Student: An arginine stands beside a hydrophobic patch on one helix of our target, an AraC family transcriptional regulator from Sphingobacteriaceae.

The target's sequence is MLKAAKILEEQMTQKFPGVNALATSVQVSPSKLKRDFKKEHGLTPLEYFRTRQIIYITGMLNGRQKTIKELAMMLGFKKISAFSVWYRKISGTDII

The starting nanobody is QWQLVESGGGLVQAGGSLRLSCTASGFDILLGVMGWYRQTAGNEREWVAFIRFNGSTKYADSVEGRFTISRDNAKNTVYLQMNSLKPEDTAVYYCAAVKGLRNLPRGPKYWGQGTPVTVSS

In silico complex, binder last:
């Protein structure tokens, strides 16, 4: 499960790789991955991935290293408004 | 799994200061909401403070202005700086956490063992 978490951290600026692809990368079934990952980290692989993305985004904004527009584009959003809605949905906090 | 270990409790005179520490192992403290609670004998645990992933903090009215919650991400540690201590601050202090970025709607699911603080008059 440490290997799966590291893969998710390395890919957090990209799309979620999917449970099947992640399970293949660490040579377990998708069901075993989901169960063992949640036991180890207390979050599902998707929740972990999105948590890492939110932490990255917040750090880049607070450190003024990237703009909201740059982060939205990096994560594949075509509109800043869609990115802002997504951020609030995941984090429970308005982006700014 | 998650382990939370408090330290820094002890005996202090009224008006004095203490700094409590809570070191987490088994997870990154940024993945959760970290907080402090306290308990006197015969009473329920009382919320004191929390800190969220984005650094925002909130305090119970009884401690606001006197206590400060902070963290050191590199040490995976949360602190409670307690200033202007009063005898009524005497309690066992618990570090607490919930995983995820959302609020603590029903209270924490993970607790430390507690560190006793006694404030003498």

How do they meet?

Tutor: That is target Arg52, numbering each chain sequentially. It forms a salt bridge with Asp28 in the binder's CDR1, while binder Leu30, Leu31, Phe53 and Leu101 lie along the same helix. The structures are computed, and every effect I describe rests on a prediction rather than a measurement. Each variant is compared with the reference, the best design so far.

Student: Do the binder mutations G32A and N103D leave binding intact?

Tutor: No, they are predicted to impair it. Neither Gly32 in CDR1 nor Asn103 in CDR3 has a steady target contact, and the variant cannot be placed confidently, so the contacts offer no explanation.

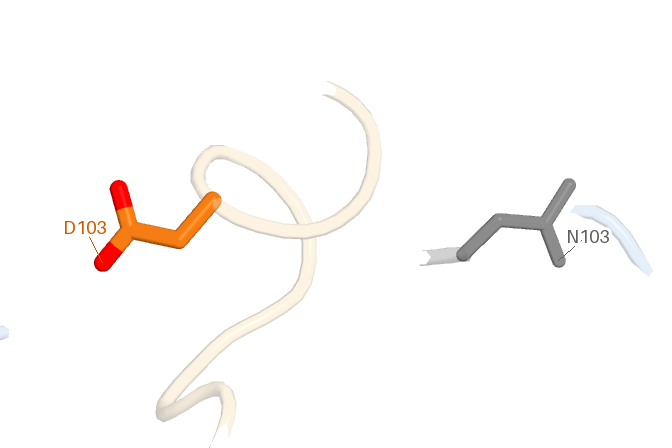
N103D on the earlier pose, with no target residue near enough to draw; close-ups show old side chains gray, new ones orange and target residues blue. Dashes in these pictures mark polar contacts in a single prediction; the description keeps to bonds found in a majority of the models.

Student: Does D28E improve binding?

Tutor: Yes, in the prediction, and it becomes the reference. Glu28 keeps the salt bridge to target Arg52, despite approaching the like charge of target Glu9. Its extra methylene may let it reach the arginine more comfortably.

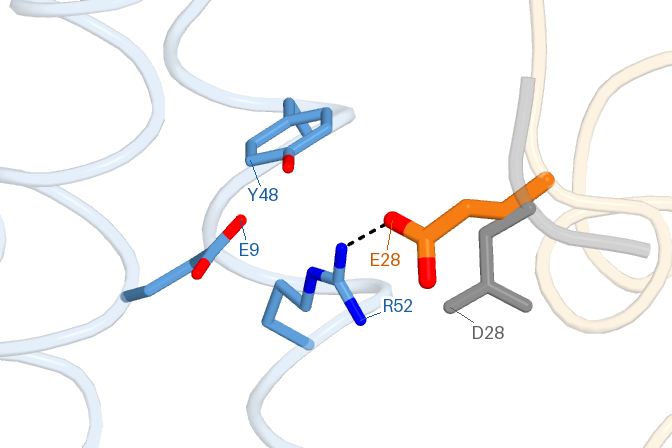
D28E with target Glu9, Tyr48 and Arg52.

Student: If K99P and Y110R were made, would binding suffer?

Tutor: No, predicted binding improves, and both CDR3 mutations are kept. Pro99 rests against target Gly42 and Leu43 as the lysine does, but puts no positive charge near target Lys38, which may help. Position 110 has no steady contact either way. Binder Arg102 also settles against target Ser91, and Glu28 no longer sits near target Glu9. Neither mutation can be credited alone.

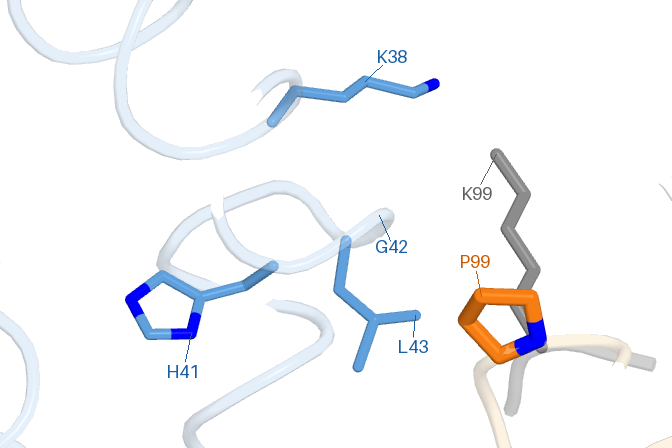
K99P with target Lys38, His41, Gly42 and Leu43.

Student: What happens with V98I and P99A?

Tutor: Modelled binding gets much weaker, with no reliable placement. In CDR3, Val98 has no steady partner, while Pro99 meets target Gly42 and Leu43. Losing the rigid ring may loosen the loop, though the larger isoleucine could also disturb it.

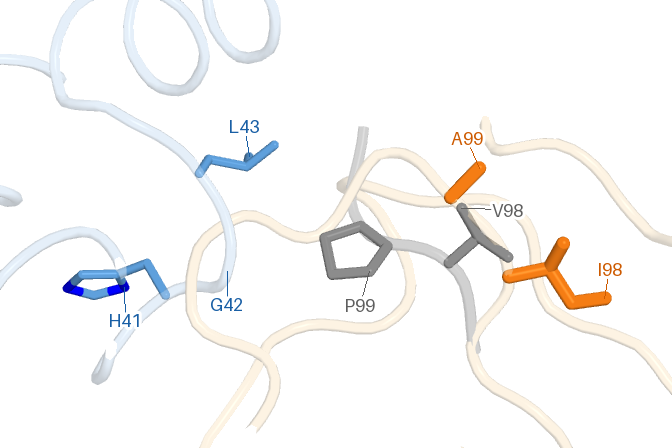
V98I and P99A on the earlier pose, with target His41, Gly42 and Leu43.

Student: Give me a verdict on G100W with L101I: tighter, looser or the same?

Tutor: Far looser, as computed. In the reference's CDR3, Gly100 skims target Leu43 and Thr51, and Leu101 nestles among Thr51, Ile54, Ile90 and Ser91. In the variant, Trp100 lies against target Ser91 and Ile101 merely grazes Glu47, while contacts elsewhere are lost too. The bulky indole or the beta-branched isoleucine may force the loop out of its seat.

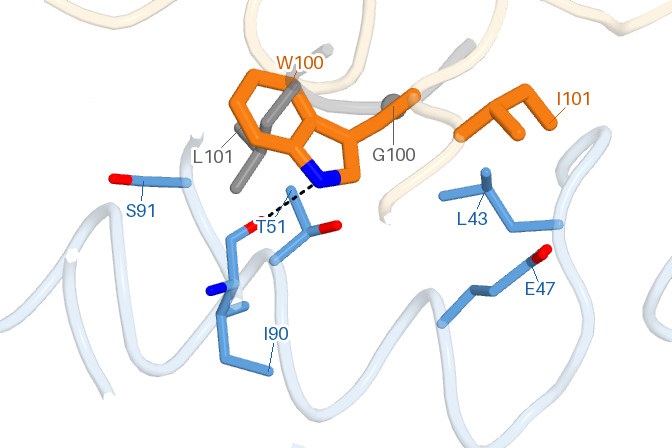
G100W and L101I, the old binder overlaid on the new pose, with target Glu47, Thr51, Ile90 and Ser91.

Student: Could you tell me whether R52Q with F53M improves affinity?

Tutor: No, predicted affinity drops sharply, leaving the pose uncertain. The binder's own Arg52, in CDR2, hydrogen-bonds to target Thr93 and the Ser91 backbone, while Phe53 covers target Ile54, Thr58 and Ser91. Glutamine has less reach and methionine lacks a flat ring; either could matter.

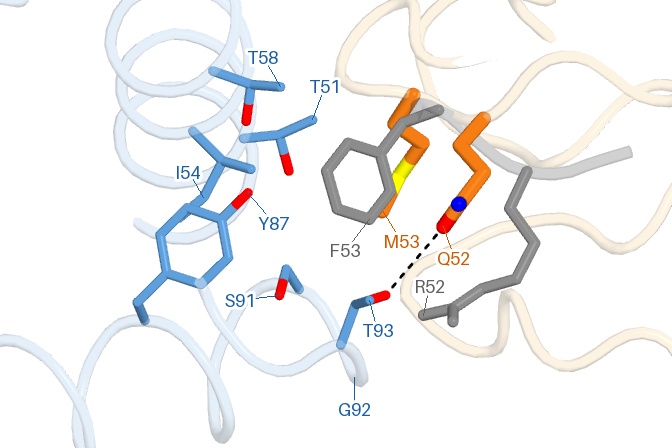
R52Q and F53M with target Ile54, Thr58, Ser91 and Thr93.

Student: Does binding survive L31D and P99R?

Tutor: No, it is predicted to be badly impaired, and no convincing complex forms. Leu31 lies against target Tyr48, Thr51, Arg52 and Ile55, where a carboxylate may be costly to bury. Arg99 would also return positive charge near target Lys38.

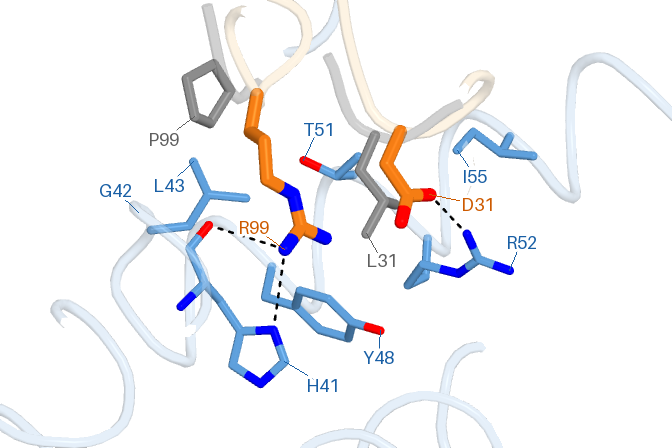
L31D and P99R with target Gly42, Leu43, Tyr48, Thr51, Arg52 and Ile55.

Student: Do L31Y and G32A improve binding?

Tutor: Yes, modelled binding improves, and this is the new reference. Tyr31 gives up target Tyr48 but keeps Thr51, Arg52 and Ile55, adding a hydrogen bond to that arginine. Binder Phe53 and Leu101 now reach target Ile55 too. Tyrosine plausibly suits this spot by combining a ring with a polar tip. Ala32, like the glycine, has no steady contact, but could help shape CDR1.

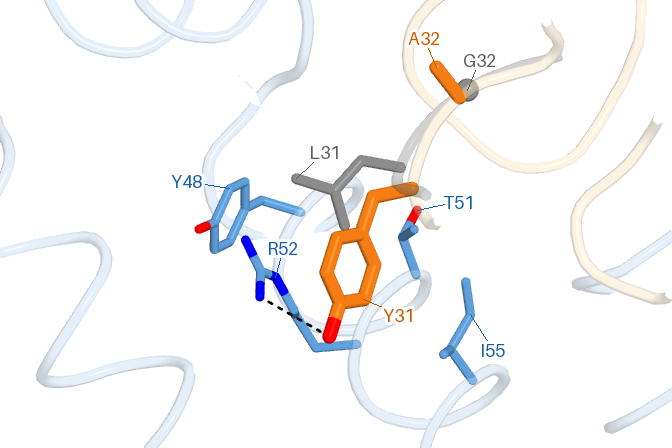
L31Y and G32A with target Tyr48, Thr51, Arg52 and Ile55.

Student: Would binding suffer with the binder's R52Q alone?

Tutor: Yes, severely, by the prediction. Binder Arg52 hydrogen-bonds to the target's Ser91 backbone, and with glutamine no trustworthy pose emerges. Arginine's length or charge therefore seems important even with Phe53 intact.

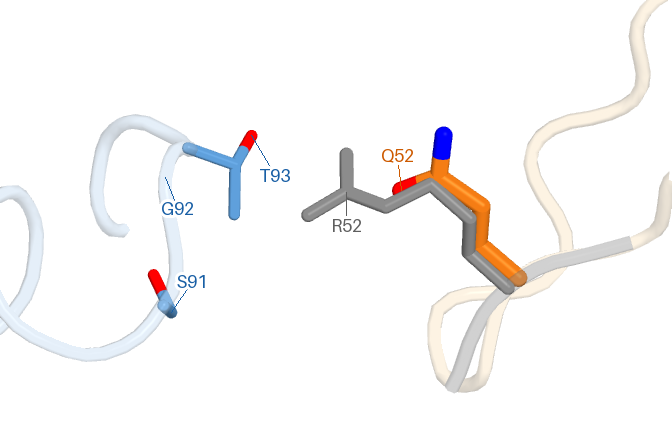
R52Q on the earlier pose, with target Ser91, Gly92 and Thr93.

Student: What if we go with P99A and R110Y?

Tutor: Expected binding gets far weaker, and the placement is unclear. In the current reference, Pro99 touches target Leu43, and Arg110 now hydrogen-bonds to the backbone of target Glu40. Both footholds are altered, so their effects cannot be separated.

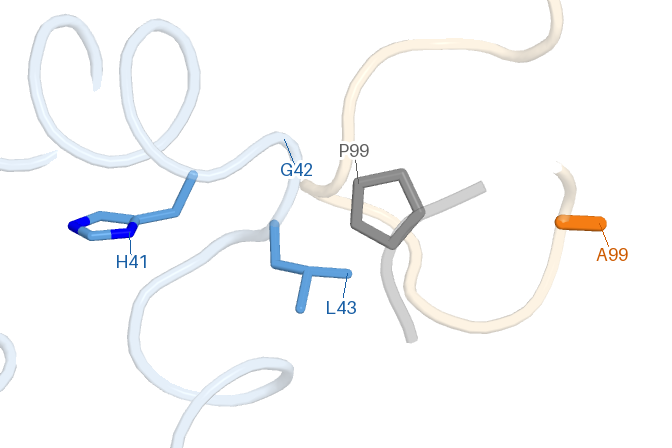
P99A on the earlier pose, with target His41, Gly42 and Leu43.

Student: Tighter, looser or the same for F53V with L101T?

Tutor: Much looser in the model, with no dependable pose. Phe53 and Leu101 share target Ile54, Ile55 and Ser91. Two shorter, beta-branched side chains, one of them polar, probably leave that largely hydrophobic surface poorly covered.

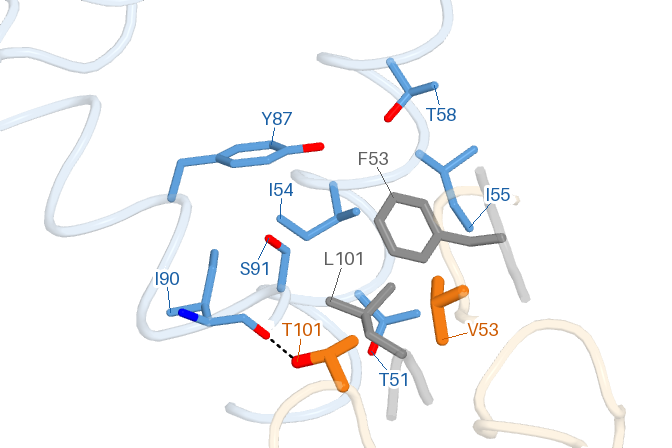
F53V and L101T with target Ile54, Ile55, Ile90 and Ser91.

Student: Can you say whether P99W improves affinity?

Tutor: No, computed affinity falls steeply. Pro99 fits against target Leu43, whereas the tryptophan variant finds no clear placement. This single mutation suggests that proline's compactness, its backbone constraint or both are useful here.

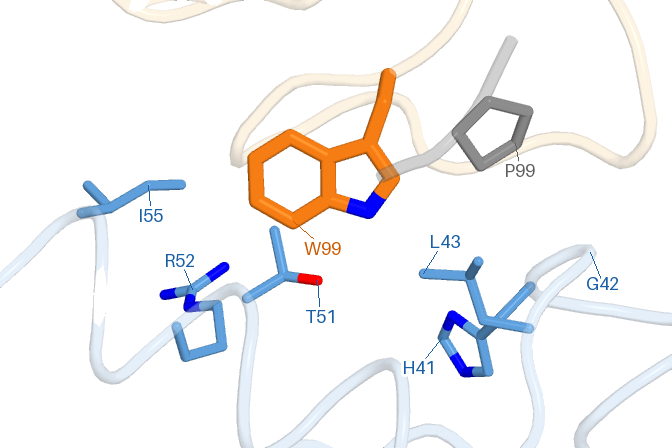
P99W with target His41, Gly42, Leu43 and Thr51.

Student: Do Y31Q and R110N leave binding intact?

Tutor: No, predicted binding is greatly impaired and the pose is doubtful. Glutamine can form hydrogen bonds but lacks the ring that Tyr31 lays on the helix, and asparagine may fall short of target Glu40. Either loss could be responsible.

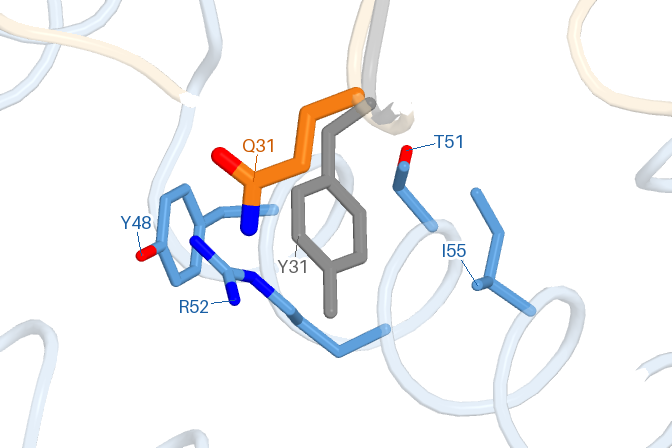
Y31Q on the earlier pose, with target Tyr48, Thr51, Arg52 and Ile55.

Student: Does F53L improve binding?

Tutor: No, it makes modelled binding much worse, without a settled pose. Phe53 spans target Ile54, Ile55, Thr58, Ser91 and Thr93. Since leucine is also hydrophobic, the ring's size and shape appear to count.

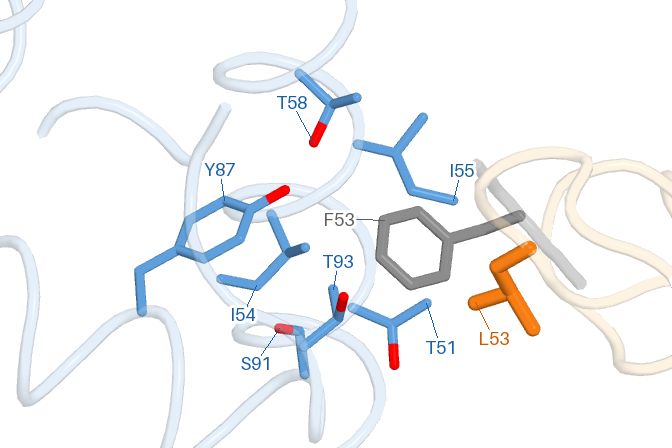
F53L on the earlier pose, with target Ile54, Ile55, Thr58, Ser91 and Thr93.

Student: With Y31L and P99A, would binding suffer?

Tutor: Yes, it is expected to suffer heavily, and no credible complex appears. The variant removes both the tyrosine that bonds to target Arg52 and the proline beside target Leu43. Leucine is tolerated in earlier references, so suspicion falls on Ala99, though these pairs never isolate it.

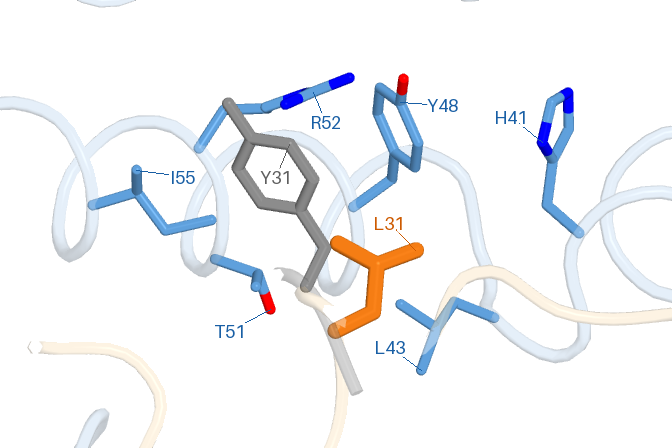
Y31L with target Tyr48, Thr51, Arg52 and Ile55.

Student: What happens to binding with Y31D?

Tutor: It gets far weaker in the prediction, with no assured placement. Aspartate might seem a natural partner for target Arg52, but Tyr31 also covers target Thr51 and Ile55. Charge apparently cannot replace that packing.

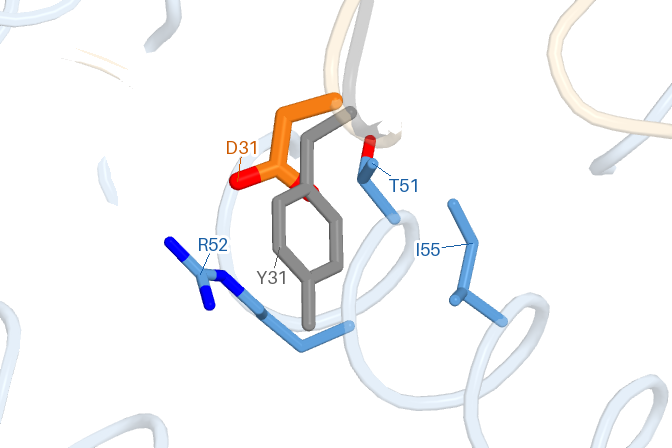
Y31D on the earlier pose, with target Thr51, Arg52 and Ile55.

Student: And your verdict on F53Q?

Tutor: Far looser, as modelled, and the pose is unresolved. A flexible polar amide is presumably a poor substitute for a phenyl ring against target Ile54 and Ile55.

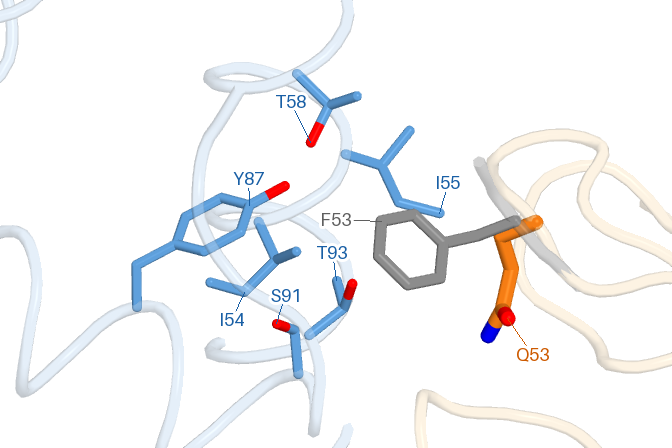
F53Q on the earlier pose, with target Ile54, Ile55, Thr58 and Ser91.

Student: Would N54T with R102V improve affinity?

Tutor: No, predicted affinity drops a long way, with no reliable fit. Asn54 in CDR2 only brushes target Thr93, while Arg102 in CDR3 hydrogen-bonds to the target's Lys89 backbone. Valine's side chain cannot form such a bond, a plausible cause, though the threonine may contribute.

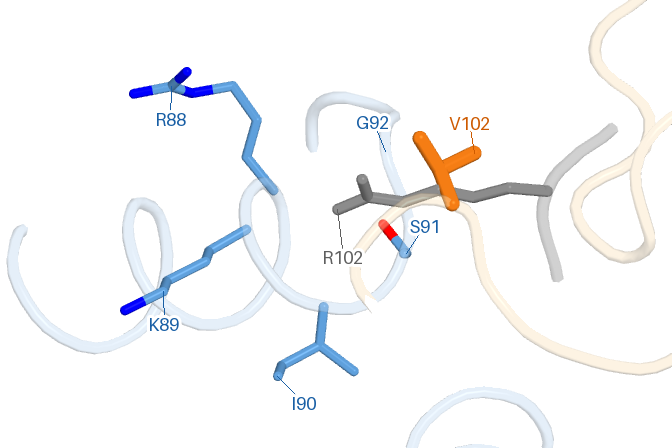
R102V with target Arg88, Lys89, Ile90 and Ser91.

Student: Is binding preserved with E28D and R110S?

Tutor: No, computed binding is strongly impaired. The binder shifts, Asp28 lacks the salt bridge to target Arg52, and Ser110 lacks the bond to target Glu40. Binder Arg102 also lets go of target Lys89. Both replacements are shorter, so reach may matter, although aspartate does make that bridge in the starting design.

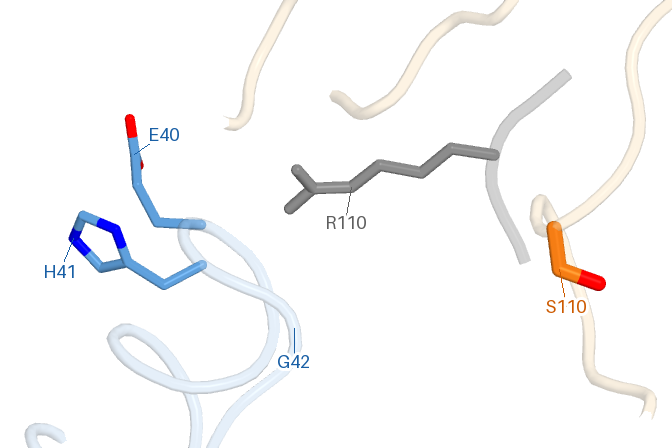
R110S with target Glu40, His41 and Gly42.

Student: Which design comes out best overall?

Tutor: The one carrying D28E, L31Y, G32A, K99P and Y110R. It is predicted to bind far better than the start, with moderate confidence in its interface.

Its sequence is QWQLVESGGGLVQAGGSLRLSCTASGFEILYAVMGWYRQTAGNEREWVAFIRFNGSTKYADSVEGRFTISRDNAKNTVYLQMNSLKPEDTAVYYCAAVPGLRNLPRGPKRWGQGTPVTVSS

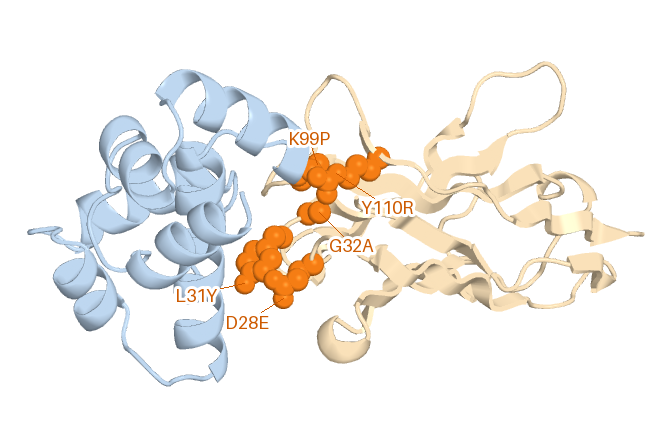
The final complex, with the target pale blue, the binder pale orange and side chains that differ from the start as orange spheres.

Student: So what does this target want from a binder?

Tutor: The predictions favor hydrophobic cover over target Thr51, Ile54 and Ile55, supplied by binder Leu30, Leu101 and the rings of Tyr31 and Phe53. Around that core they favor long charged side chains: Glu28 for target Arg52, and binder Arg52, Arg102 and Arg110 for the target backbone at Ser91, Lys89 and Glu40, respectively. A compact Pro99 suits target Leu43.

Single mutations argue against aspartate at binder position 31, glutamine at 52, leucine or glutamine at 53, and tryptophan at 99. Paired mutations suggest, less directly, avoiding alanine or positive charge at 99, bulk at 100, beta-branching at 101, and short side chains at 102 and 110.